Substitutions in an antibody Fv against a plasmid stabilization protein

The target is a plasmid stabilization protein from Verrucomicrobiae.

Target sequence: MLDFQFHPEADREADHEFDYLRIHGGDIVASRFLDALEHAIHSCRSHPLLYRMFDKNIRRVILHKPFGEYYLPFVVLDKTIYILAVAHAKRKPFYWRDRLGDTKSL

Starting Fv: VH: QVQLVQSGAEMKKPGSSVKVSCKASGGGFLSHEYDWVRQAPGQGLEWMGGIVPLLREAKYAEKFQGRLTITADRATNTAYMELSSLRFEDTAIYYCARDAGRSGSPSYYDYWGQGTLVTVSS VL: DIVMTQSPLSLPVTPGEPASISCRSNQSLVDSNGKTLLNWYLQRPGQSPQVLIYFASNRYPGVPDRFSGSGSGTDFTLKISRVEAEDVGVYYCMQSLQIPYTFGPGTKVDIK

Predicted structure:
Amino acid sequence: MLDFQFHPEADREADHEFDYLRIHGGDIVASRFLDALEHAIHSCRSHPLLYRMFDKNIRRVILHKPFGEYYLPFVVLDKTIYILAVAHAKRKPFYWRDRLGDTKSL
Amino acid sequence: QVQLVQSGAEMKKPGSSVKVSCKASGGGFLSHEYDWVRQAPGQGLEWMGGIVPLLREAKYAEKFQGRLTITADRATNTAYMELSSLRFEDTAIYYCARDAGRSGSPSYYDYWGQGTLVTVSS
Amino acid sequence: DIVMTQSPLSLPVTPGEPASISCRSNQSLVDSNGKTLLNWYLQRPGQSPQVLIYFASNRYPGVPDRFSGSGSGTDFTLKISRVEAEDVGVYYCMQSLQIPYTFGPGTKVDIK
């Protein structure tokens, strides 16, 4: 199973979405979002090739229901999954693309 | 600002258990590793183990396998260690420390808790 | 396990003079990406440890310029160019290349 790392902005997005869901949906909903996030990361680490490339070398995983509006764009670098964003589908498409240049700092 | 606040001092008898908490504030709880490091009186530092809260993946020094449990409560941004079957030599200050890396790659501890004294005596 | 040693274990100093602390590991601390996983911490009396130097030679933000780290592989040095009274405490090197992560025994720096 591969290692993984968050881009710093992906880390902030995870915190922000957890807090947002806790405030508006309560502790149970927010906890289930983190479970969905954990599951998605585990799946990428175990089976990265199941996620086809959709922008050069960038792949994505969609969180399971009811969080299907969230997705994680990621790249595979050596033996590490680098997660570029914790993205909501309603945000501008590819707003996280420039984060790919930051992978050299890994 | 990132801050790690630990639970208060504990007095314990041999054979009992202790649970120490480490509450993180200032962001980054989910993706950083939180490690436990102890220091016996007048001695150096000893790494015990750590956890990445998002993954709930814990790792342990072999020496503590079987009696150390490290957990995280993602809702309250709190990491815990529980050490069972306490012995006199477990008397130490227990520190939590945050690894600056965002999971997957070890680096260095950028923030430390204030320490929790655990005294094991009859 | 990776064994870390330090020399000296006790270092009495005069303010204004330089100080040097040696740390040695029994195997290379360079990872597969070329990163050296050797860090230096200071524990002042009655305080938690704090990072001074990471990855052998990088000063953590806010650490005074008088602290410098050098070395690679198995031999490392922490230097204090001009010791000040606030530098009193125990200095630990630590490897984070493989579990269990291990500290050196510490070097106690005291004013003469």

The site spans strands and helices. One strand carries target Asp3, Phe4, Gln5 and Phe6, and the helix after it presents Pro8, Asp11, Asp15 and Phe18. A later helical stretch mixes hydrophobic Leu34, Leu37 and Ile41 with charged Asp35, Glu38 and Arg45.

The prefixes H: and L: mark the binder's heavy and light chains, and residues without a prefix belong to the target. Numbering runs sequentially along each chain and follows no antibody scheme. All structures and changes in binding described here are computed, and none is measured. Each candidate is compared with the working design, the best so far, which at first is the starting Fv.

1. The first candidate carries H:L54A in CDR-H2, where the leucine rests against target Phe6 and Leu37. The substitution is predicted to diminish binding sharply. No reliable pose emerges for the alanine variant. Cutting the side chain back to a methyl group probably leaves a hydrophobic patch between strand and helix unfilled.

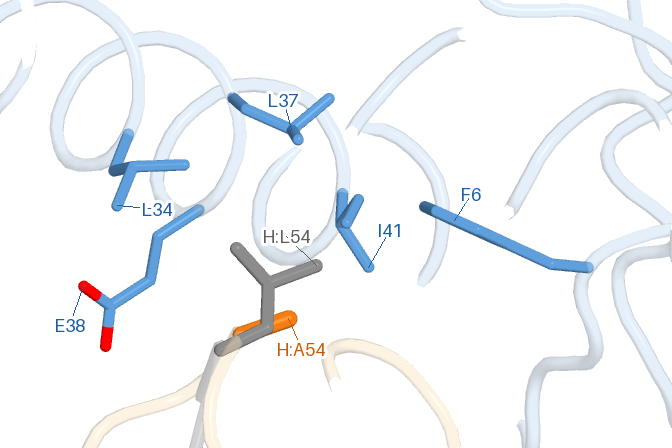
H:L54A, with the old side chain in gray, the new one in orange, and target Phe6, Leu34, Leu37, Glu38 and Ile41 in blue. These views use one predicted model apiece and draw its polar contacts as dashes; only those that persist from model to model count as bonds in the text.

2. H:S105T adds a methyl group to a CDR-H3 serine that hydrogen-bonds to target Gln5. Predicted binding is about the same, and the serine stays. Threonine only grazes Phe4 and Gln5, while H:Ser103 gains a hydrogen bond to the Phe4 backbone, so one bond may simply offset the other.

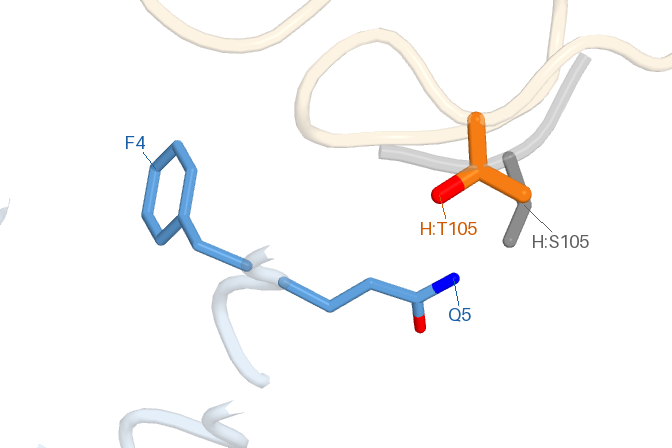
H:S105T beside target Phe4 and Gln5.

3. H:L54M puts methionine in place of the leucine lying on target Phe6 and Leu37. The modelled interface deteriorates, and the variant cannot be placed with confidence. Since methionine is also hydrophobic, the patch seems to favor the branched shape of leucine over both a flexible chain and the small alanine.

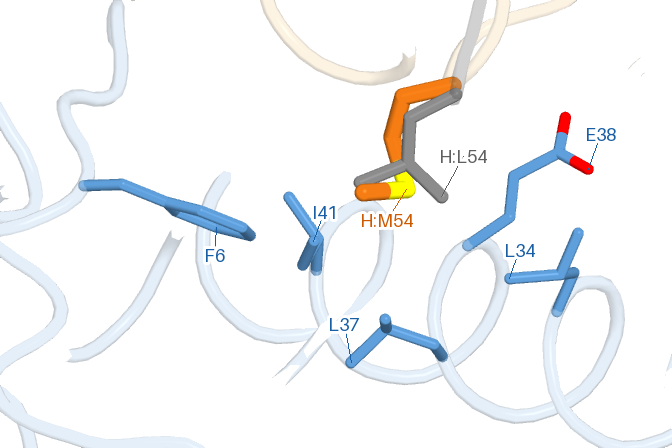
H:L54M among target Phe6, Leu34, Leu37 and Ile41.

4. In CDR-H3, H:R102K replaces an arginine that lies against target Pro8 and Asp11 and forms a salt bridge with the latter. The change is expected to reduce affinity. There is no dependable pose to inspect, but lysine keeps the charge, which suggests that arginine's reach or its flat guanidinium group, able to donate several hydrogen bonds, also matters.

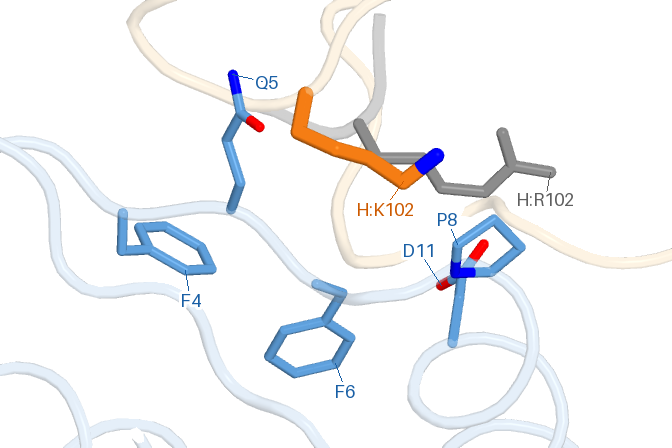
H:R102K with target Phe6, Pro8 and Asp11.

5. H:H32R alters a CDR-H1 histidine that only brushes target Asp11. It is predicted to diminish binding, and the complex is too uncertain to assign contacts. A nearby acid does not guarantee a salt bridge, and the longer side chain may lack room here.

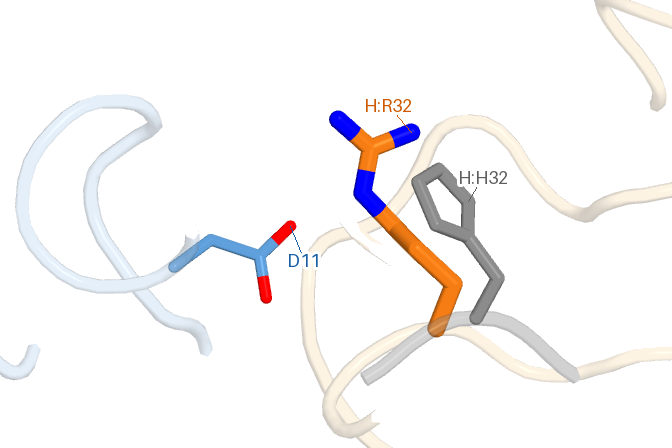
H:H32R near target Asp11.

6. H:S103T changes the CDR-H3 serine that sits against target Phe4. The modelled interface holds roughly level, so the substitution is not adopted. Threonine keeps the Phe4 contact and adds a hydrogen bond to its backbone. The contacts do not explain why this brings no gain.

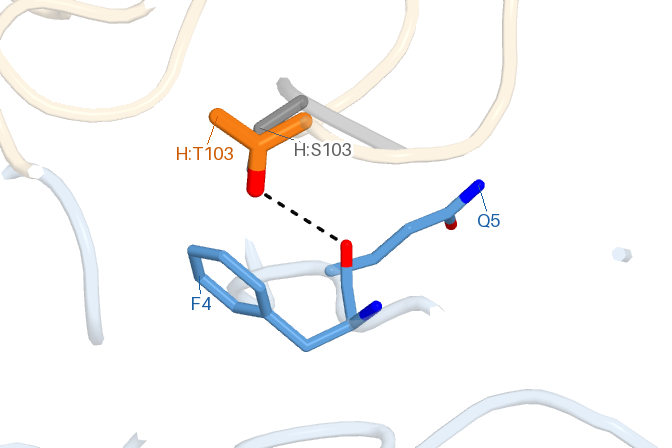
H:S103T next to target Phe4 and Gln5.

7. H:E57W puts tryptophan where a CDR-H2 glutamate forms a salt bridge with target Arg45. This candidate is expected to have reduced affinity, and it yields no trustworthy pose. Loss of the charge pair, the bulk of the indole, or both could be responsible.

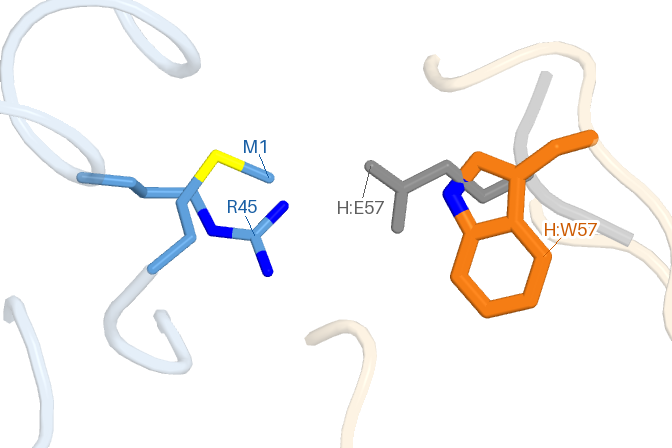
H:E57W with target Met1 and Arg45.

8. In CDR-H1, H:L30H replaces a leucine in contact with target Leu34. Expected affinity is essentially unchanged, and the working design keeps leucine. Histidine touches Leu34 and also reaches Phe18. A ring appears to fit here, though its polarity may cancel the value of the added contact.

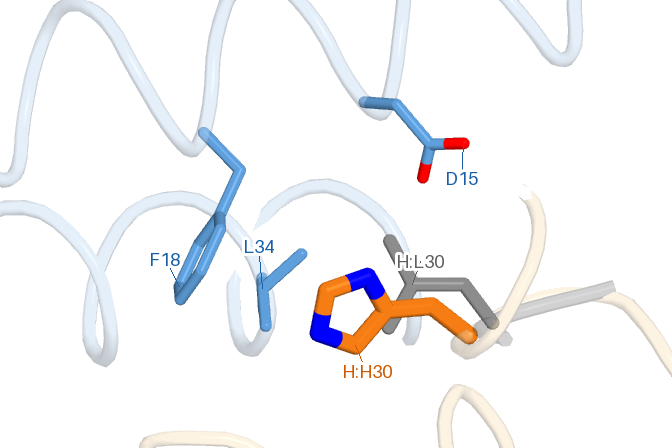
H:L30H alongside target Asp15, Phe18 and Leu34.

9. H:E57R reverses the charge of the glutamate paired with target Arg45. The modelled interface deteriorates, with no well-defined placement for the variant. Repulsion between the arginines is plausible. Taken with the tryptophan result, this suggests that the acid is useful in the starting design.

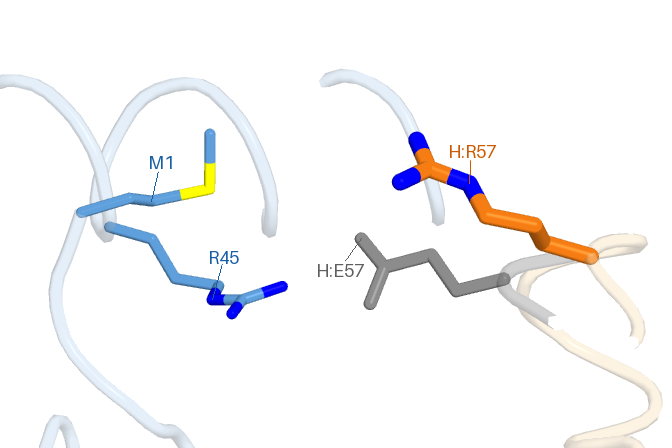
H:E57R near target Met1 and Arg45.

10. This candidate combines H:S31T, H:R56P, H:G104S and H:S105T. Beforehand, H:Ser31 touches target Phe6 and hydrogen-bonds to Asp11, H:Arg56 forms salt bridges with Asp35 and Glu38, H:Gly104 skims Asp3 and Phe4, and H:Ser105 bonds to Gln5. Together the substitutions are predicted to boost binding greatly, and the candidate becomes the working design.

H:Ser104 now hydrogen-bonds to Asp3, lies against Phe4, and bonds to the Phe4 backbone through both its own backbone and its side chain. H:Thr31 keeps the serine's contacts and adds packing against Asp11. H:Pro56 rests on Glu38, H:Thr105 meets Asp3, and H:Ser103 shifts its packing from Phe4 to Gln5. The salt bridges of H:Arg56 disappear, as do those from H:Glu57 to Arg45 and from framework H:Arg74 to Glu38. Firmer pairing of CDR-H3 with the strand may outweigh these losses, but no single substitution can take the credit, and H:S105T alone was neutral.

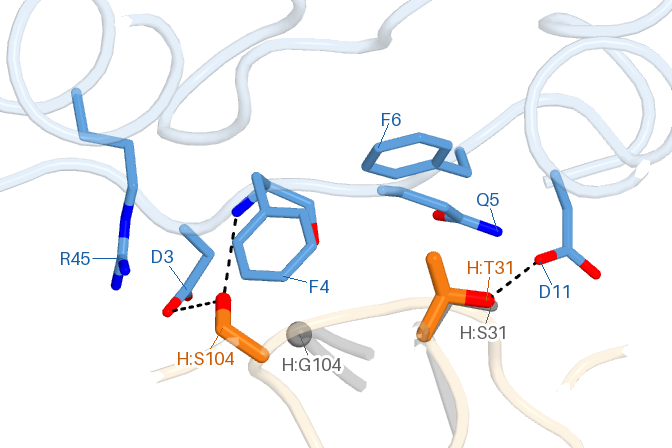
H:G104S and H:S31T with target Asp3, Phe4, Gln5, Phe6 and Asp11.

11. H:L30Y and H:T105K come together. In the working design, the leucine contacts target Ala14 and Leu34, and the threonine contacts Asp3. The modelled interface improves markedly, and both substitutions are carried forward. H:Tyr30 spreads across Asp15, Phe18 and Leu34, while H:Lys105 stays against Asp3 and hydrogen-bonds to Thr80. Broader coverage by the ring and a positive charge near an acid could each help, though their shares cannot be separated.

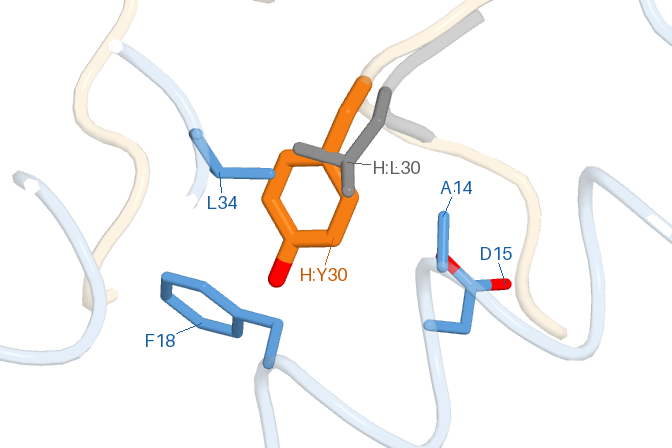
H:L30Y among target Ala14, Asp15, Phe18 and Leu34.

12. H:S103G removes the side chain of a serine that now hydrogen-bonds to the target Phe4 backbone and leans on Gln5. The substitution is expected to enhance affinity, and it joins the working design. Glycine makes only faint contact with Phe4 and Gln5, while H:Lys105 gives up its Thr80 bond and settles against Gln5. These contacts do not readily explain the gain. Glycine may let the loop follow the strand with less strain.

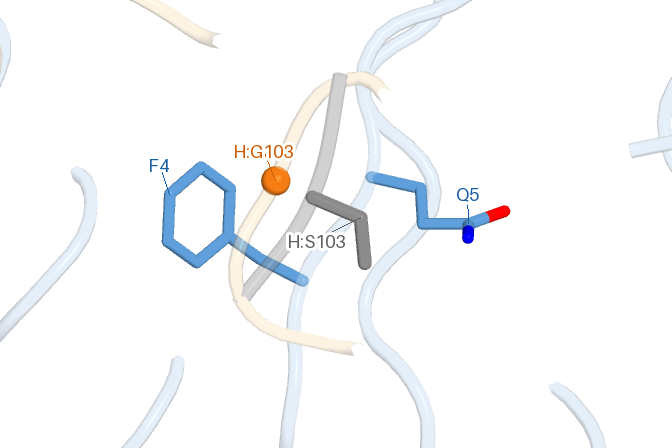
H:S103G beside target Phe4 and Gln5.

13. H:T31Q and H:G103K lengthen two residues: the threonine that touches target Phe6 and hydrogen-bonds to Asp11, and the glycine at the fringe of Phe4 and Gln5. The pair is predicted to diminish binding severely. No credible pose results. Either position may be too confined for a long side chain, but this candidate cannot show which.

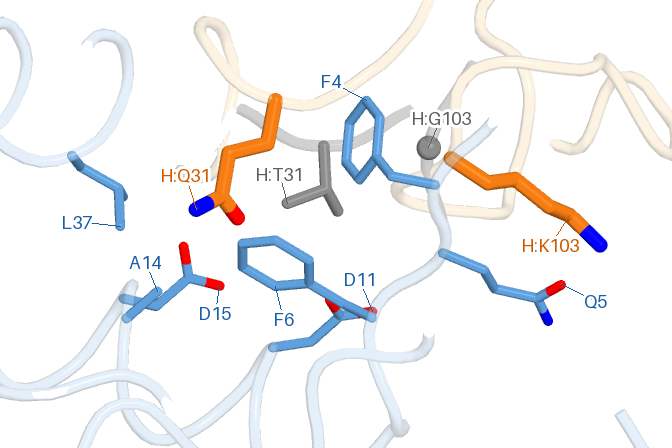
H:T31Q and H:G103K with target Phe4, Gln5, Phe6 and Asp11.

14. H:Y30L and H:K105S replace the tyrosine covering target Asp15, Phe18 and Leu34 and the lysine lying along Asp3 and Gln5. Predicted binding hardly moves, and the working design stands. Leucine returns to Ala14 and Leu34, and serine touches Asp3 and hydrogen-bonds to it. Despite the large gain in candidate 11, tyrosine and lysine are thus replaceable as a pair in this setting, perhaps because the serine's bond makes up for lost packing.

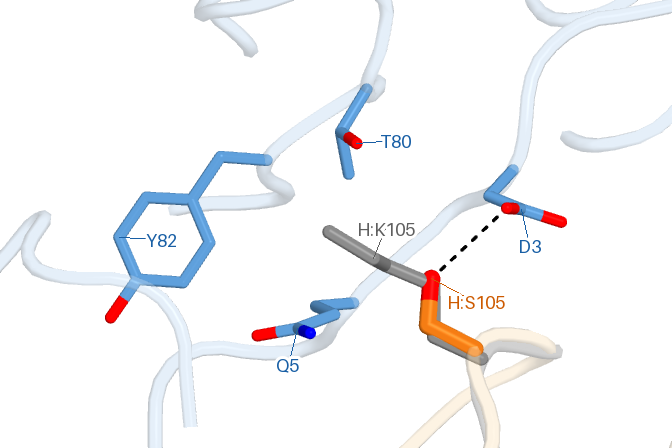
H:K105S near target Asp3, Gln5, Thr80 and Tyr82.

15. The substitutions here are H:G28N, H:T31R, H:G103A and H:S104G. In the working design, the H:Gly28 backbone bonds to target Asp15, H:Thr31 engages Phe6 and Asp11, H:Gly103 lightly meets Phe4 and Gln5, and H:Ser104 bonds to Asp3 and Phe4. The modelled interface deteriorates badly.

The pose shifts. H:Asn28 and H:Tyr30 hydrogen-bond to Asp15, H:Arg31 forms salt bridges with Asp11 and Asp15 but leaves Phe6, and H:Leu54 trades Leu34 for Ile41. Along the strand, H:Ala103 scarcely reaches Phe4, H:Gly104 has no lasting contact, and H:Arg102 loses a backbone hydrogen bond with Phe6. The likely reading is that new polar contacts on the helix cannot repay a loosened hold on the strand, although no substitution is isolated.

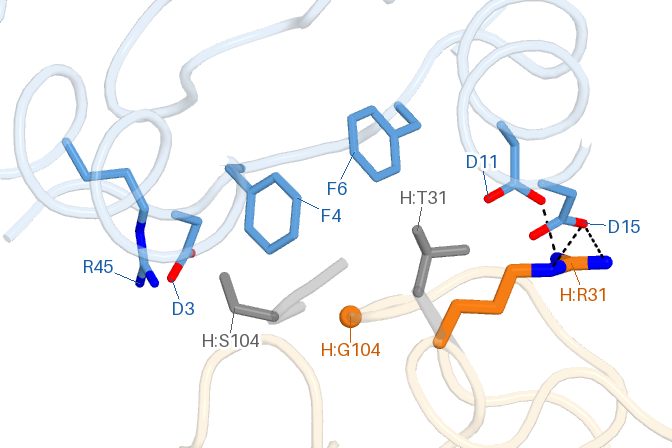
H:T31R and H:S104G with target Asp3, Phe4, Phe6, Asp11 and Asp15.

16. H:R102Y is paired with H:K105G. The arginine contacts target Phe6, Pro8 and Asp11, with a backbone bond to Phe6 and a salt bridge to Asp11, and the lysine touches Asp3 and Gln5. The combination is expected to reduce affinity substantially. Tyrosine preserves the packing and backbone bond but cannot form the salt bridge, and glycine just brushes Phe4 and Gln5. H:Gly28 also loses its bond to Asp15, and H:Thr31 its packing on Asp11. Candidate 4 makes the missing arginine a likely cause, though removing the lysine may contribute.

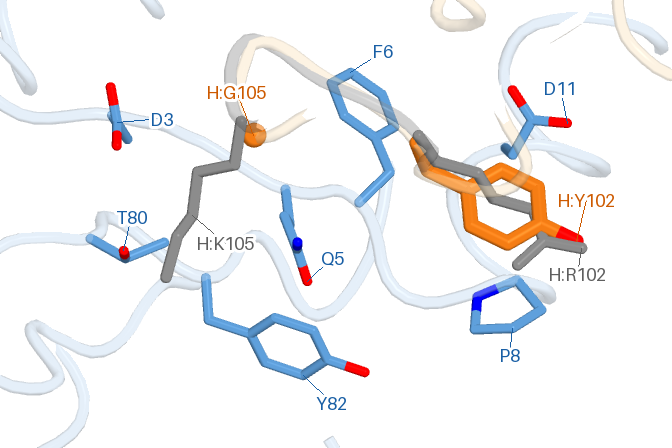
H:R102Y and H:K105G with target Asp3, Gln5, Phe6, Pro8 and Asp11.

17. H:T31R, H:L54N, H:R102N and H:G103P span all three heavy-chain loops. The old threonine and arginine both engage target Phe6 and Asp11, the leucine sits among Phe6, Leu34, Leu37 and Glu38, and the glycine grazes Phe4 and Gln5. This set is predicted to diminish binding greatly, and no pose can be trusted. The result fits the earlier losses at H:Leu54 and H:Arg102, and proline may also restrict the loop, but the individual effects remain unresolved.

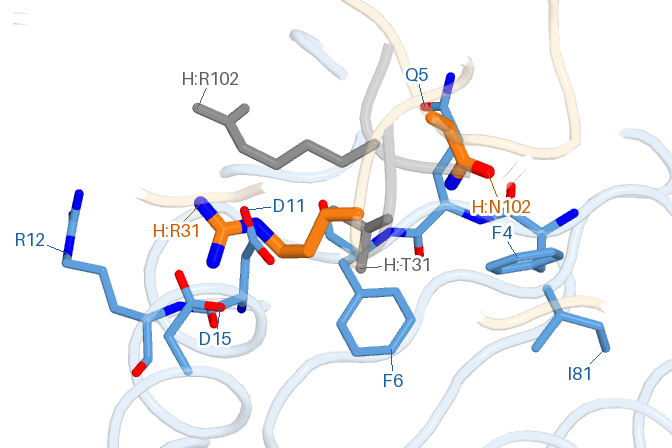
H:T31R and H:R102N laid onto the working design's pose, with target Phe6, Asp11, Arg12 and Asp15.

The best design overall is candidate 12, which carries H:L30Y, H:S31T, H:R56P, H:S103G, H:G104S and H:S105K. Its interface is modelled with confidence, and it is predicted to bind far better than the starting Fv.

Final Fv: VH: QVQLVQSGAEMKKPGSSVKVSCKASGGGFYTHEYDWVRQAPGQGLEWMGGIVPLLPEAKYAEKFQGRLTITADRATNTAYMELSSLRFEDTAIYYCARDAGRGSKPSYYDYWGQGTLVTVSS VL: DIVMTQSPLSLPVTPGEPASISCRSNQSLVDSNGKTLLNWYLQRPGQSPQVLIYFASNRYPGVPDRFSGSGSGTDFTLKISRVEAEDVGVYYCMQSLQIPYTFGPGTKVDIK

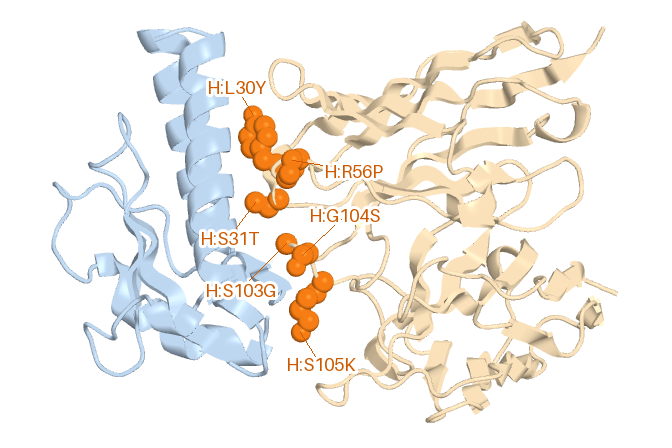
The whole final complex, with the target in pale blue, the binder in pale orange, and side chains that differ from the start as orange spheres.

The predictions favor a binder whose heavy chain pairs with the target strand while covering the hydrophobic patch beside it. The clearest side-chain preferences are a branched leucine at H:54, against Phe6, Leu34 and Leu37, and an arginine at H:102, salt-bridged to Asp11. Along the strand, they favor glycine at H:103 between the backbone bonds from H:Arg102 to Phe6 and from H:Ser104 to Phe4. Small hydroxyl residues appear to suit H:104 and H:31, where serine and threonine bond to Asp3 and Asp11 respectively, although that evidence comes from combined substitutions.

Around this core, H:Gly28 bonds to Asp15, H:Leu55 covers Phe4, H:Pro56 meets Glu38, and H:Arg74 pairs with Asp35. Positions H:30 and H:105 allow more freedom, with tyrosine and lysine faring about as well as leucine and serine.

The predictions disfavor alanine or methionine at H:54, replacement of H:Arg102 even by lysine, arginine at H:32, and tryptophan or arginine at H:57. They also disfavor combinations that put long side chains at H:31 while enlarging H:Gly103, and added salt bridges that come at the expense of strand pairing.